# Designing a minibinder for a BACON domain-containing protein

The target was a BACON domain-containing protein from Muribaculaceae.

Target sequence: MKRKLSHIIFAAAALLAAVSCSKEEAPVIPLHLTVSTYEVSFDAAGGNQQIDYCYSGDWTEAAEECDWLDTKLFISQEDGSMKTLSITAEENTTGKAREAEIILSVMREGDQPGSIIERLDRVVTVRQAGE

Starting binder sequence: MNERLLELIRRYLESGDDEDALAAYEEVKRAAGDSYQDLMDYLMIYRQEVAPDQDKARFSALMRFFERVYLENQ

The predicted pose of the binder on its target:
């Protein structure tokens, strides 16, 4: 029911009066994606760290390039715009320092469901000691 | 790094006053320009400068204040 308001009256309602046929679009926040830090470090034991992020757009994703990280994007309803990215690293038993990237993405959907008309990516580098 | 902004943020986190939030907004705009991405990037740098235990809710309220003022000026 998104035709709800945005679809329903632009052609037909224009027949009433010029003033009543006008539909003013609310200003839209430009697509953006920001994190509180772009580098995260763990000792060899691993663990959990939380960083803050904020974005605009229709949805966001996080993707890890390795099997030793798990990420979760939390949307806090209390805070409005600032959200939590939770990063969990496994213990590093390889004996060597290692590095991976988390790619955060924000997308704006087009008229067709699932279509993407705008996208931003940000990279968070995660380093872990080898011990 | 921006000592004036850091002081304004700390003052806002303690006071909750819109006057301090507006002063912070104007300082960020002066330092980072008018792009919403640049405003939010610059403000977010200072999230780490305040203690992690400090009022996360008030920092988020400052971000919402920035959004509201930005939209009002479009």
């Amino acid at each position: 029911m998104k035709r709800k308001l945005s679809h329903i009256i632009f052609a037909a309602a224009a027949l009433l009066a010029a003033v009543s046929c006008s539909k003013e679009e609310a200003p839209v926040i430009p697509l953006h994606l920001t994190v509180s830090t772009y580098e995260v470090s763990f000792d060899a034991a691993g663990g959990n760290q939380q960083i803050d992020y904020c974005y605009s757009g229709d949805w966001t994703e996080a993707a890890e390039e390795c099997d030793w990280l798990d990420t979760k994007l939390f949307i806090s309803q209390e805070d409005g715009s600032m959200k939590t990215l939770s990063i969990t690293a496994e213990e590093n038993t390889t004996g060597k320092a290692r590095e991976a990237e988390i790619i955060l993405s924000v997308m704006r959907e087009g008229d067709q469901p699932g279509s993407i008309i705008e996208r931003l990516d940000r990279v968070v580098t995660v380093r872990q000691a080898g011990e | 790094m921006n000592e004036r902004l850091l002081e304004l943020i700390r003052r806002y986190l303690e006071s909750g006053d819109d006057e301090d939030a507006l002063a912070a907004y104007e300082e960020v705009k002066r330092a980072a320009g008018d792009s919403y991405q640049d405003l939010m990037d610059y403000l977010m740098i200072y999230r780490q400068e305040v203690a992690p235990d400090q009022d996360k809710a008030r920092f988020s309220a400052l971000m919402r204040f920035f959004e509201r003022v930005y939209l009002e000026n479009q």

All structures and binding outcomes described here were computed, not measured.

## Trial 1

Replacing binder M to T at position 44, E to D at 67 and Q to F at 74 made predicted binding much weaker. M44, in helix 3, had lain against target T34, S36, Y53, C54 and M82. E67, in helix 4, had touched target I29, and the terminal Q74 had touched target P27. The variant could not be placed reliably. Short, branched threonine may have lacked methionine's reach, though the other replacements could also have contributed.

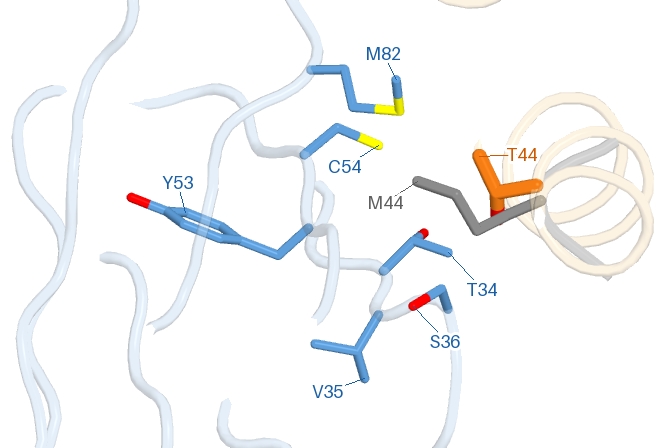
M to T at position 44, with the variant overlaid on the earlier pose near target T34, Y53, C54 and M82 (old side chain gray, new orange, target blue). In every panel, a dashed line is a polar contact in that particular model; some don't hold up in repeat predictions, and the text doesn't count them.

## Trial 2

With Q to L at position 37, R to F at 47 and F to D at 59, the predicted effect was strongly negative. In helix 3, Q37 had hydrogen-bonded to target T34, R122 and the L33 backbone, while R47 had formed a salt bridge with target D52. Nonpolar side chains could do neither job. In helix 4, aspartate put a charge where F59 had met the hydrophobic target M82. No dependable complex emerged.

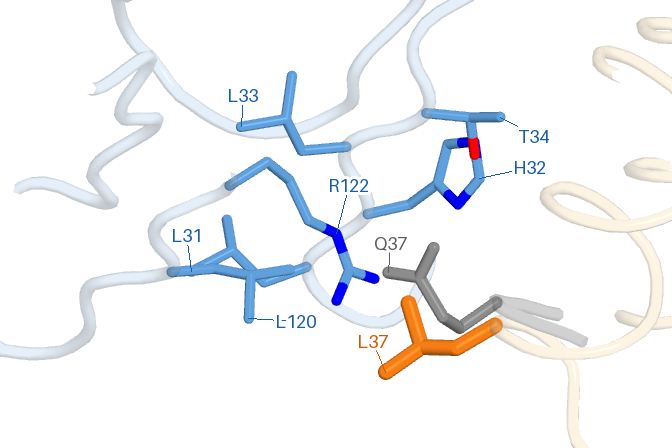
Q to L at position 37, with target H32, L33, T34 and R122.

## Trial 3

The helix 4 replacements K to M at position 56, R to Y at 64 and L to I at 71 gave far weaker predicted binding. K56 had paired with target D52 and hydrogen-bonded to T84, R64 had bonded to the target D79 backbone, and L71 had rested on target P27 and I29. The new binding geometry was uncertain, but losing the charge opposite D52 was one plausible cost.

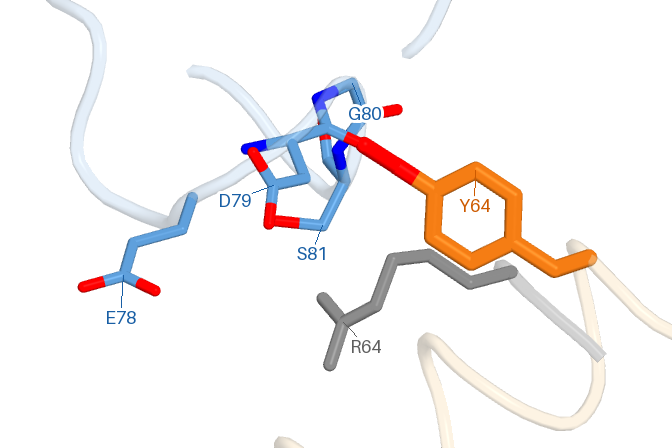
R to Y at position 64, beside target E78, D79, G80 and S81.

## Trial 4

A variant with Q to L at position 37 and M to R at 63 was predicted to bind much more weakly. Leucine again removed the amide that had hydrogen-bonded to the target strands. Arginine brought a charge to the helix 4 site where M63 had nestled against target C54 and M82. Either could have hurt, and the model offered no reliable arrangement to inspect.

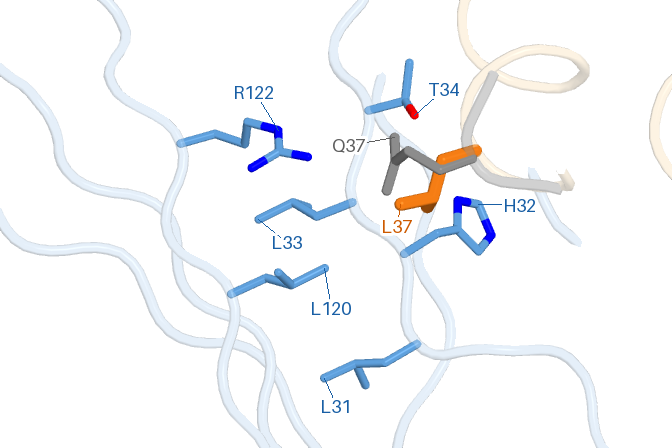
Q to L at position 37, with the variant overlaid on the earlier pose near target H32, L33, T34 and R122.

## Trial 5

After M to Y at position 40 and R to N at 64, predicted binding fell sharply. M40, in helix 3, had leaned on target H32, where a rigid ring may have fitted less easily. Asparagine might not have reached the target loop at D79 and G80 as R64 had. Without a trustworthy complex, both explanations remained guesses.

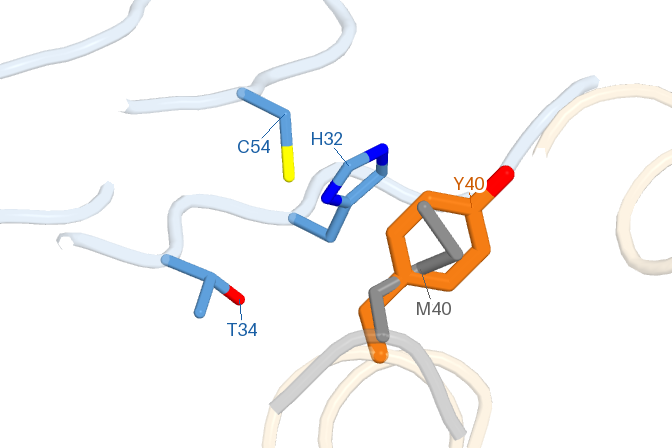
M to Y at position 40, with target H32, T34 and C54.

## Trial 6

For Q to F at position 54 and K to R at 56, the predicted effect was positive. R56 kept lysine's contacts with target D52, M82 and T84 and added a hydrogen bond to the M82 backbone, plausibly because arginine offers more donors. Loop position 54 made no consistent target contact before or after, and binder R64 stopped resting on target G80. Credit could not be divided between the replacements, and both entered the parent sequence.

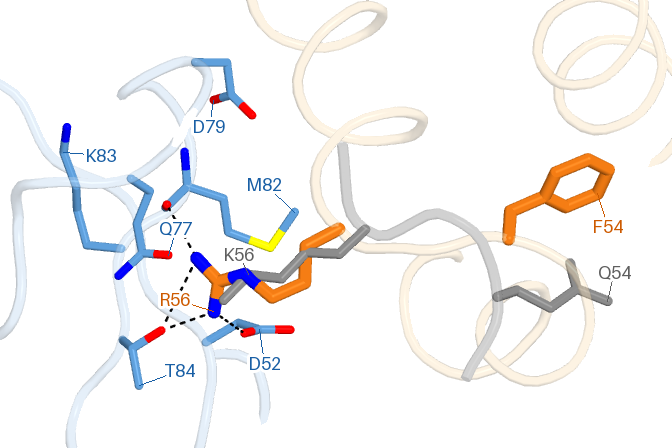
K to R at position 56 and Q to F at 54, with target D52, M82 and T84.

## Trial 7

Changing Y to S at position 36 and S to T at 60 left predicted binding far weaker than for the new parent sequence. Y36, in helix 3, had covered target I29, P30 and H32, a surface too broad for serine. S60, in helix 4, had hydrogen-bonded to target D79, and threonine's extra methyl may have crowded that spot. The variant's position on the target was unresolved.

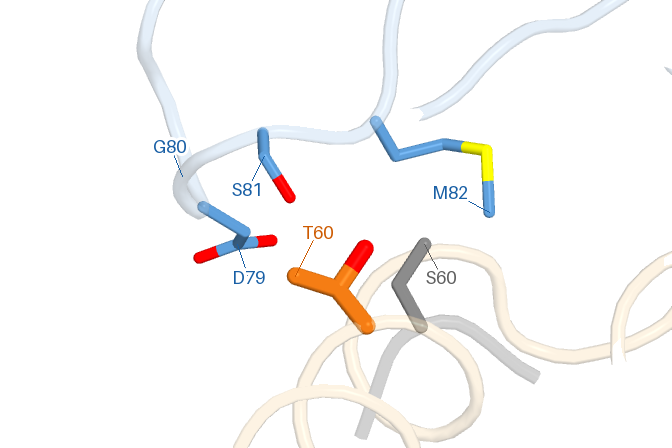
S to T at position 60, beside target D79, G80, S81 and M82.

## Trial 8

The combination of D to E at position 41, R to D at 56 and A to M at 57 had a large negative predicted effect. D41, in helix 3, had hydrogen-bonded to target T34, and A57, in helix 4, had only grazed target E78 and D79. No convincing complex formed. Charge reversal was the likeliest culprit, since D56 would face the similarly negative target D52.

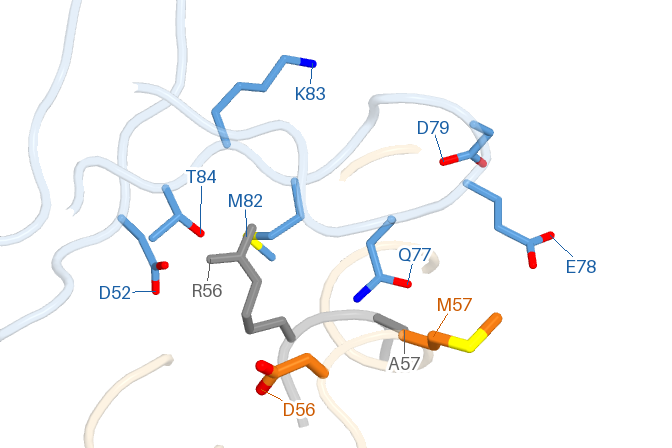
R to D at position 56 and A to M at 57, with target D52, E78, D79 and T84.

## Trial 9

With D to E at position 18, M to Q at 40, M to L at 63 and V to A at 69, the binder was predicted to bind far more weakly. Positions 18 (helix 2) and 69 (helix 4) lay off the interface. Q40 still touched target H32, though with a more polar side chain. L63 kept target M82 but lost C54 and S81. Neighboring contacts shifted both ways, and no single cause stood out.

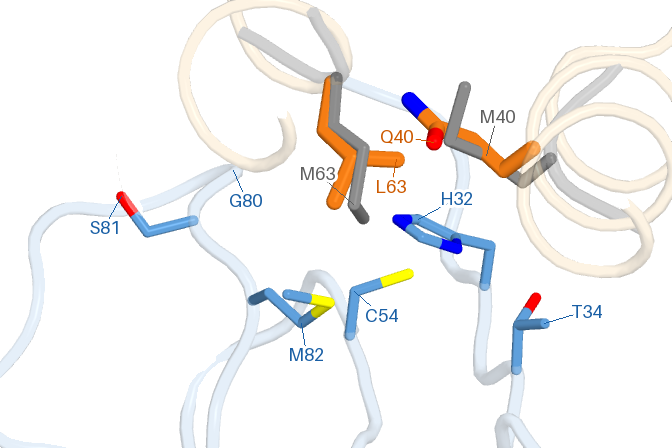
M to L at position 63 and M to Q at 40, with the old binder overlaid on the new pose near target H32, C54 and M82.

## Trial 10

Replacing Q to E at position 37, R to K at 47, R to T at 56 and S to I at 60 greatly weakened predicted binding. Glutamate lacked the donor Q37 had probably offered the target L33 backbone. Lysine preserved one charge facing target D52, but threonine removed the other, and isoleucine could not repeat serine's bond to target D79. The variant found no well-defined placement.

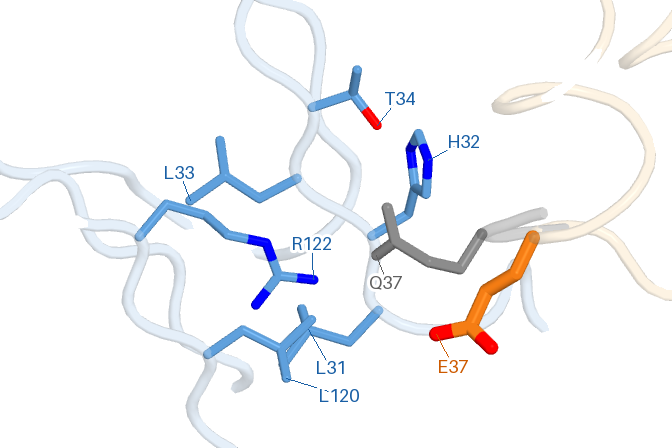
Q to E at position 37, with target H32, L33, T34 and R122.

## Trial 11

For Q to S at position 37, R to M at 47, A to N at 57 and S to Q at 60, predicted binding was much weaker. Serine was probably too short to bridge target L33, T34 and R122, and methionine could not form a salt bridge with target D52. Positions 57 and 60 both grew beside target D79, with effects that the unreliable complex left unclear.

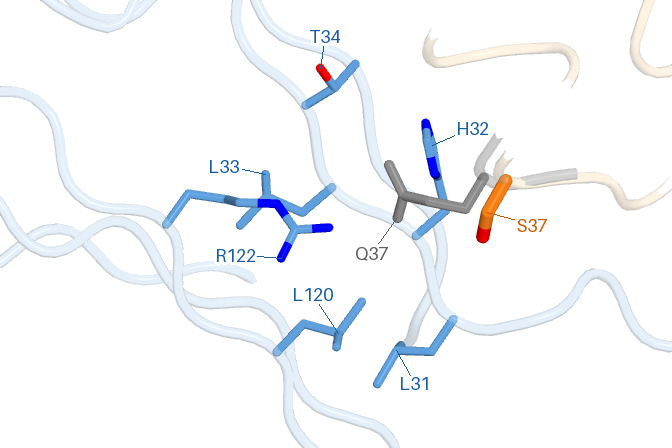
Q to S at position 37, with target H32, L33, T34 and R122.

## Trial 12

The variant with I to A at position 45, A to E at 57 and M to L at 63 was predicted to bind more tightly, and became the parent sequence. Position 45, in helix 3, stayed off the interface. L63 touched both target C54 and M82 this time, so leucine alone was unlikely to explain trial 9. E57 sat near the like-charged target E78, ordinarily a drawback. Binder D41 gained a salt bridge with target R122 as Q37 lost its bond there. These mixed changes did not clearly explain the gain.

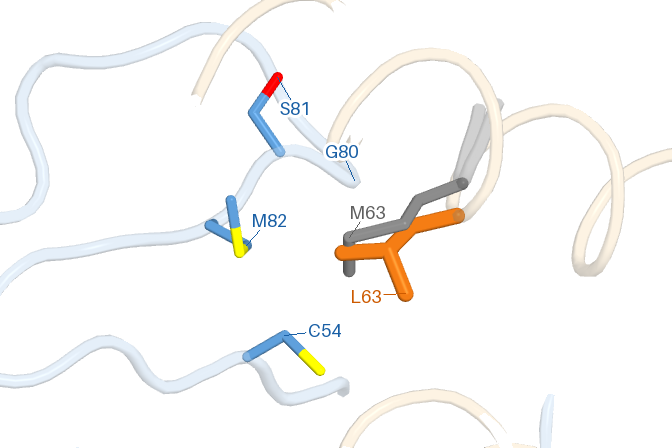
M to L at position 63, with target C54, G80, S81 and M82.

## Trial 13

With N to D at position 2, Y to L at 36, L to I at 39 and Q to N at 48, predicted binding was stronger. Positions 2 (loop) and 39 (helix 3) made no lasting target contact. L36 kept target P30 and H32 while giving up I29. In helix 3, N48 hydrogen-bonded to the backbone of target S36, a residue Q48 had only brushed, so the shorter amide perhaps fitted better. Binder Q37 regained target R122, D41 lost it, and E67 gained a bond to target H32. All four replacements passed into the parent sequence.

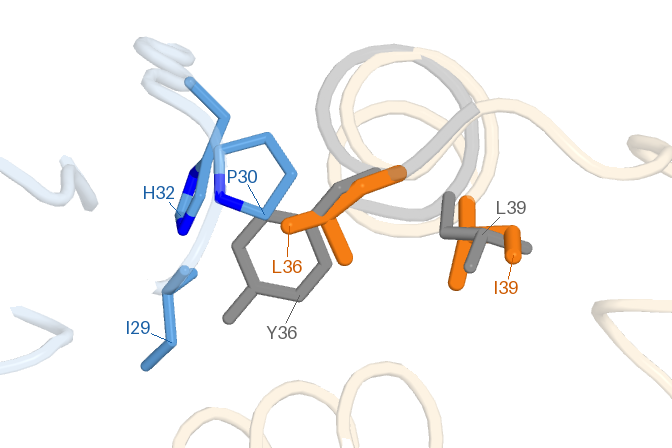
Y to L at position 36 and L to I at 39, with target I29, P30 and H32.

## Trial 14

Together, Q to H at position 37, R to I at 47, R to H at 56 and R to L at 64 had a strongly negative predicted effect. H37 held target R122 but lost H32, L33 and T34. I47 and H56 both touched target M82, yet neither formed a salt bridge with D52, and L64 lay against target G80. Binder D41 and N48 also lost their bonds to target T34 and S36. Nonpolar contact apparently could not compensate for this polar network.

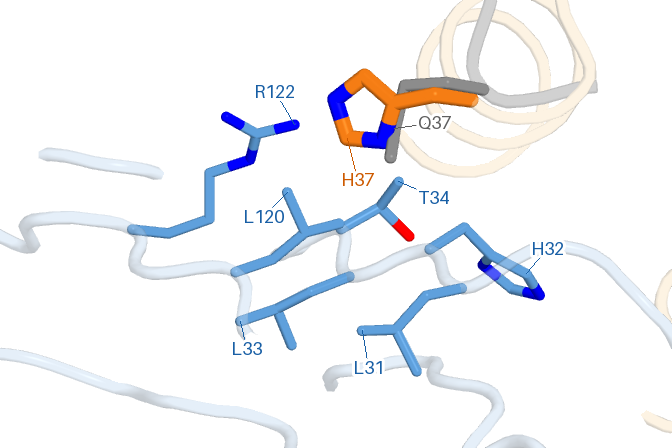
Q to H at position 37, with target H32, L33, T34 and R122.

## Trial 15

Changing N to A at position 48 and E to L at 67 made predicted binding weaker. Alanine lost the hydrogen bond to the target S36 backbone. E67 had bonded to target H32 and S81 while resting on I29, whereas leucine only skimmed target I29, S56 and G80. Both sites seemed to favor polar groups, although neither was tested alone.

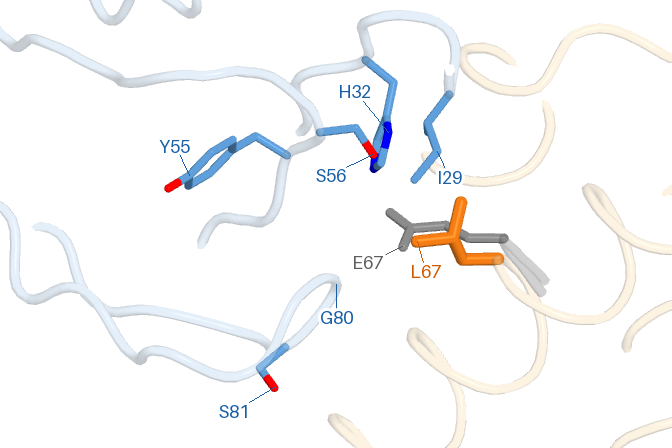
E to L at position 67, with target I29, H32, S56 and G80.

## Trial 16

A binder with M to E at position 40 and L to V at 71 was predicted to bind much more weakly. E40 still touched target H32, and V71 still touched target P27 and I29. With neighboring contacts both gained and lost, the structure hardly explained so large a drop. As in trial 9, a polar group at position 40 may have been costly, or the smaller valine may have fitted less snugly.

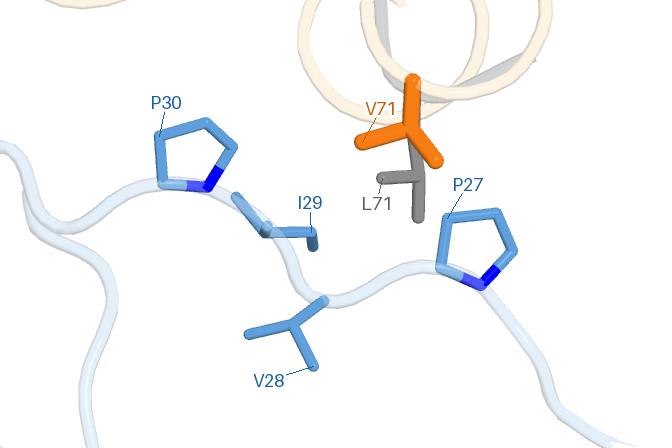
L to V at position 71, with the old binder overlaid on the new pose near target P27, V28, I29 and P30.

## Trial 17

For D to E at position 18, L to Y at 36, F to E at 54 and F to Y at 59, the predicted effect was negative. Position 18 stayed off the interface, Y36 recovered target I29, and Y59 kept target M82. However, F54 had come to rest on M82 in the parent sequence, and glutamate lost that hydrophobic contact. Binder E67 also lost its bond to target H32. Either loss might have outweighed the added packing.

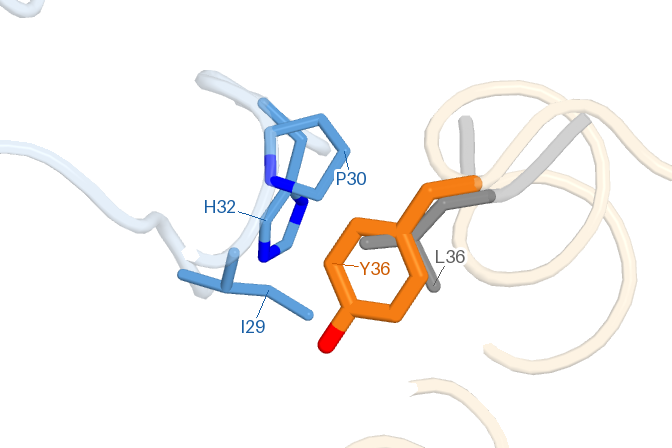
L to Y at position 36, with target I29, P30 and H32.

## What the predictions favor

The best design came from trial 13 and included the replacements from trials 6 and 12. It was predicted to bind far more tightly than the starting binder, through a confidently modelled interface.

Best binder sequence: MDERLLELIRRYLESGDDEDALAAYEEVKRAAGDSLQDIMDYLMAYRNEVAPDFDRERFSALLRFFERVYLENQ

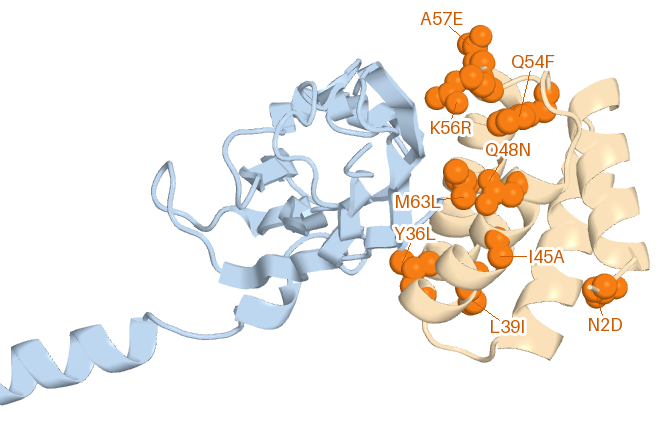
The whole final complex, with the target pale blue, the binder pale orange and side chains that differ from the start as orange spheres.

Because replacements always came in groups, preferences at single positions remained inferences. Helices 3 and 4 carried most of the interface. The predictions favored positive side chains at binder positions 47 and 56, both arginine in the best design, facing target D52. They also favored well-placed hydrogen-bonding groups: Q37 for target L33, T34 and R122, D41 for T34, N48 for the S36 backbone, and E67 for H32 and S81.

The remaining contacts were largely hydrophobic. Binder F54, F59 and L63 gathered around target M82, while M44 spread across the strands near target T34 and C54. Binder L36, M40, Y70 and L71 covered the target loop from P27 to H32.

The predictions argued against removing or reversing the charges facing target D52, replacing binder Q37 or M40, enlarging S60, sharply shortening the side chains at 36 or 44, and placing charges at 54, 59 or 63 beside target M82.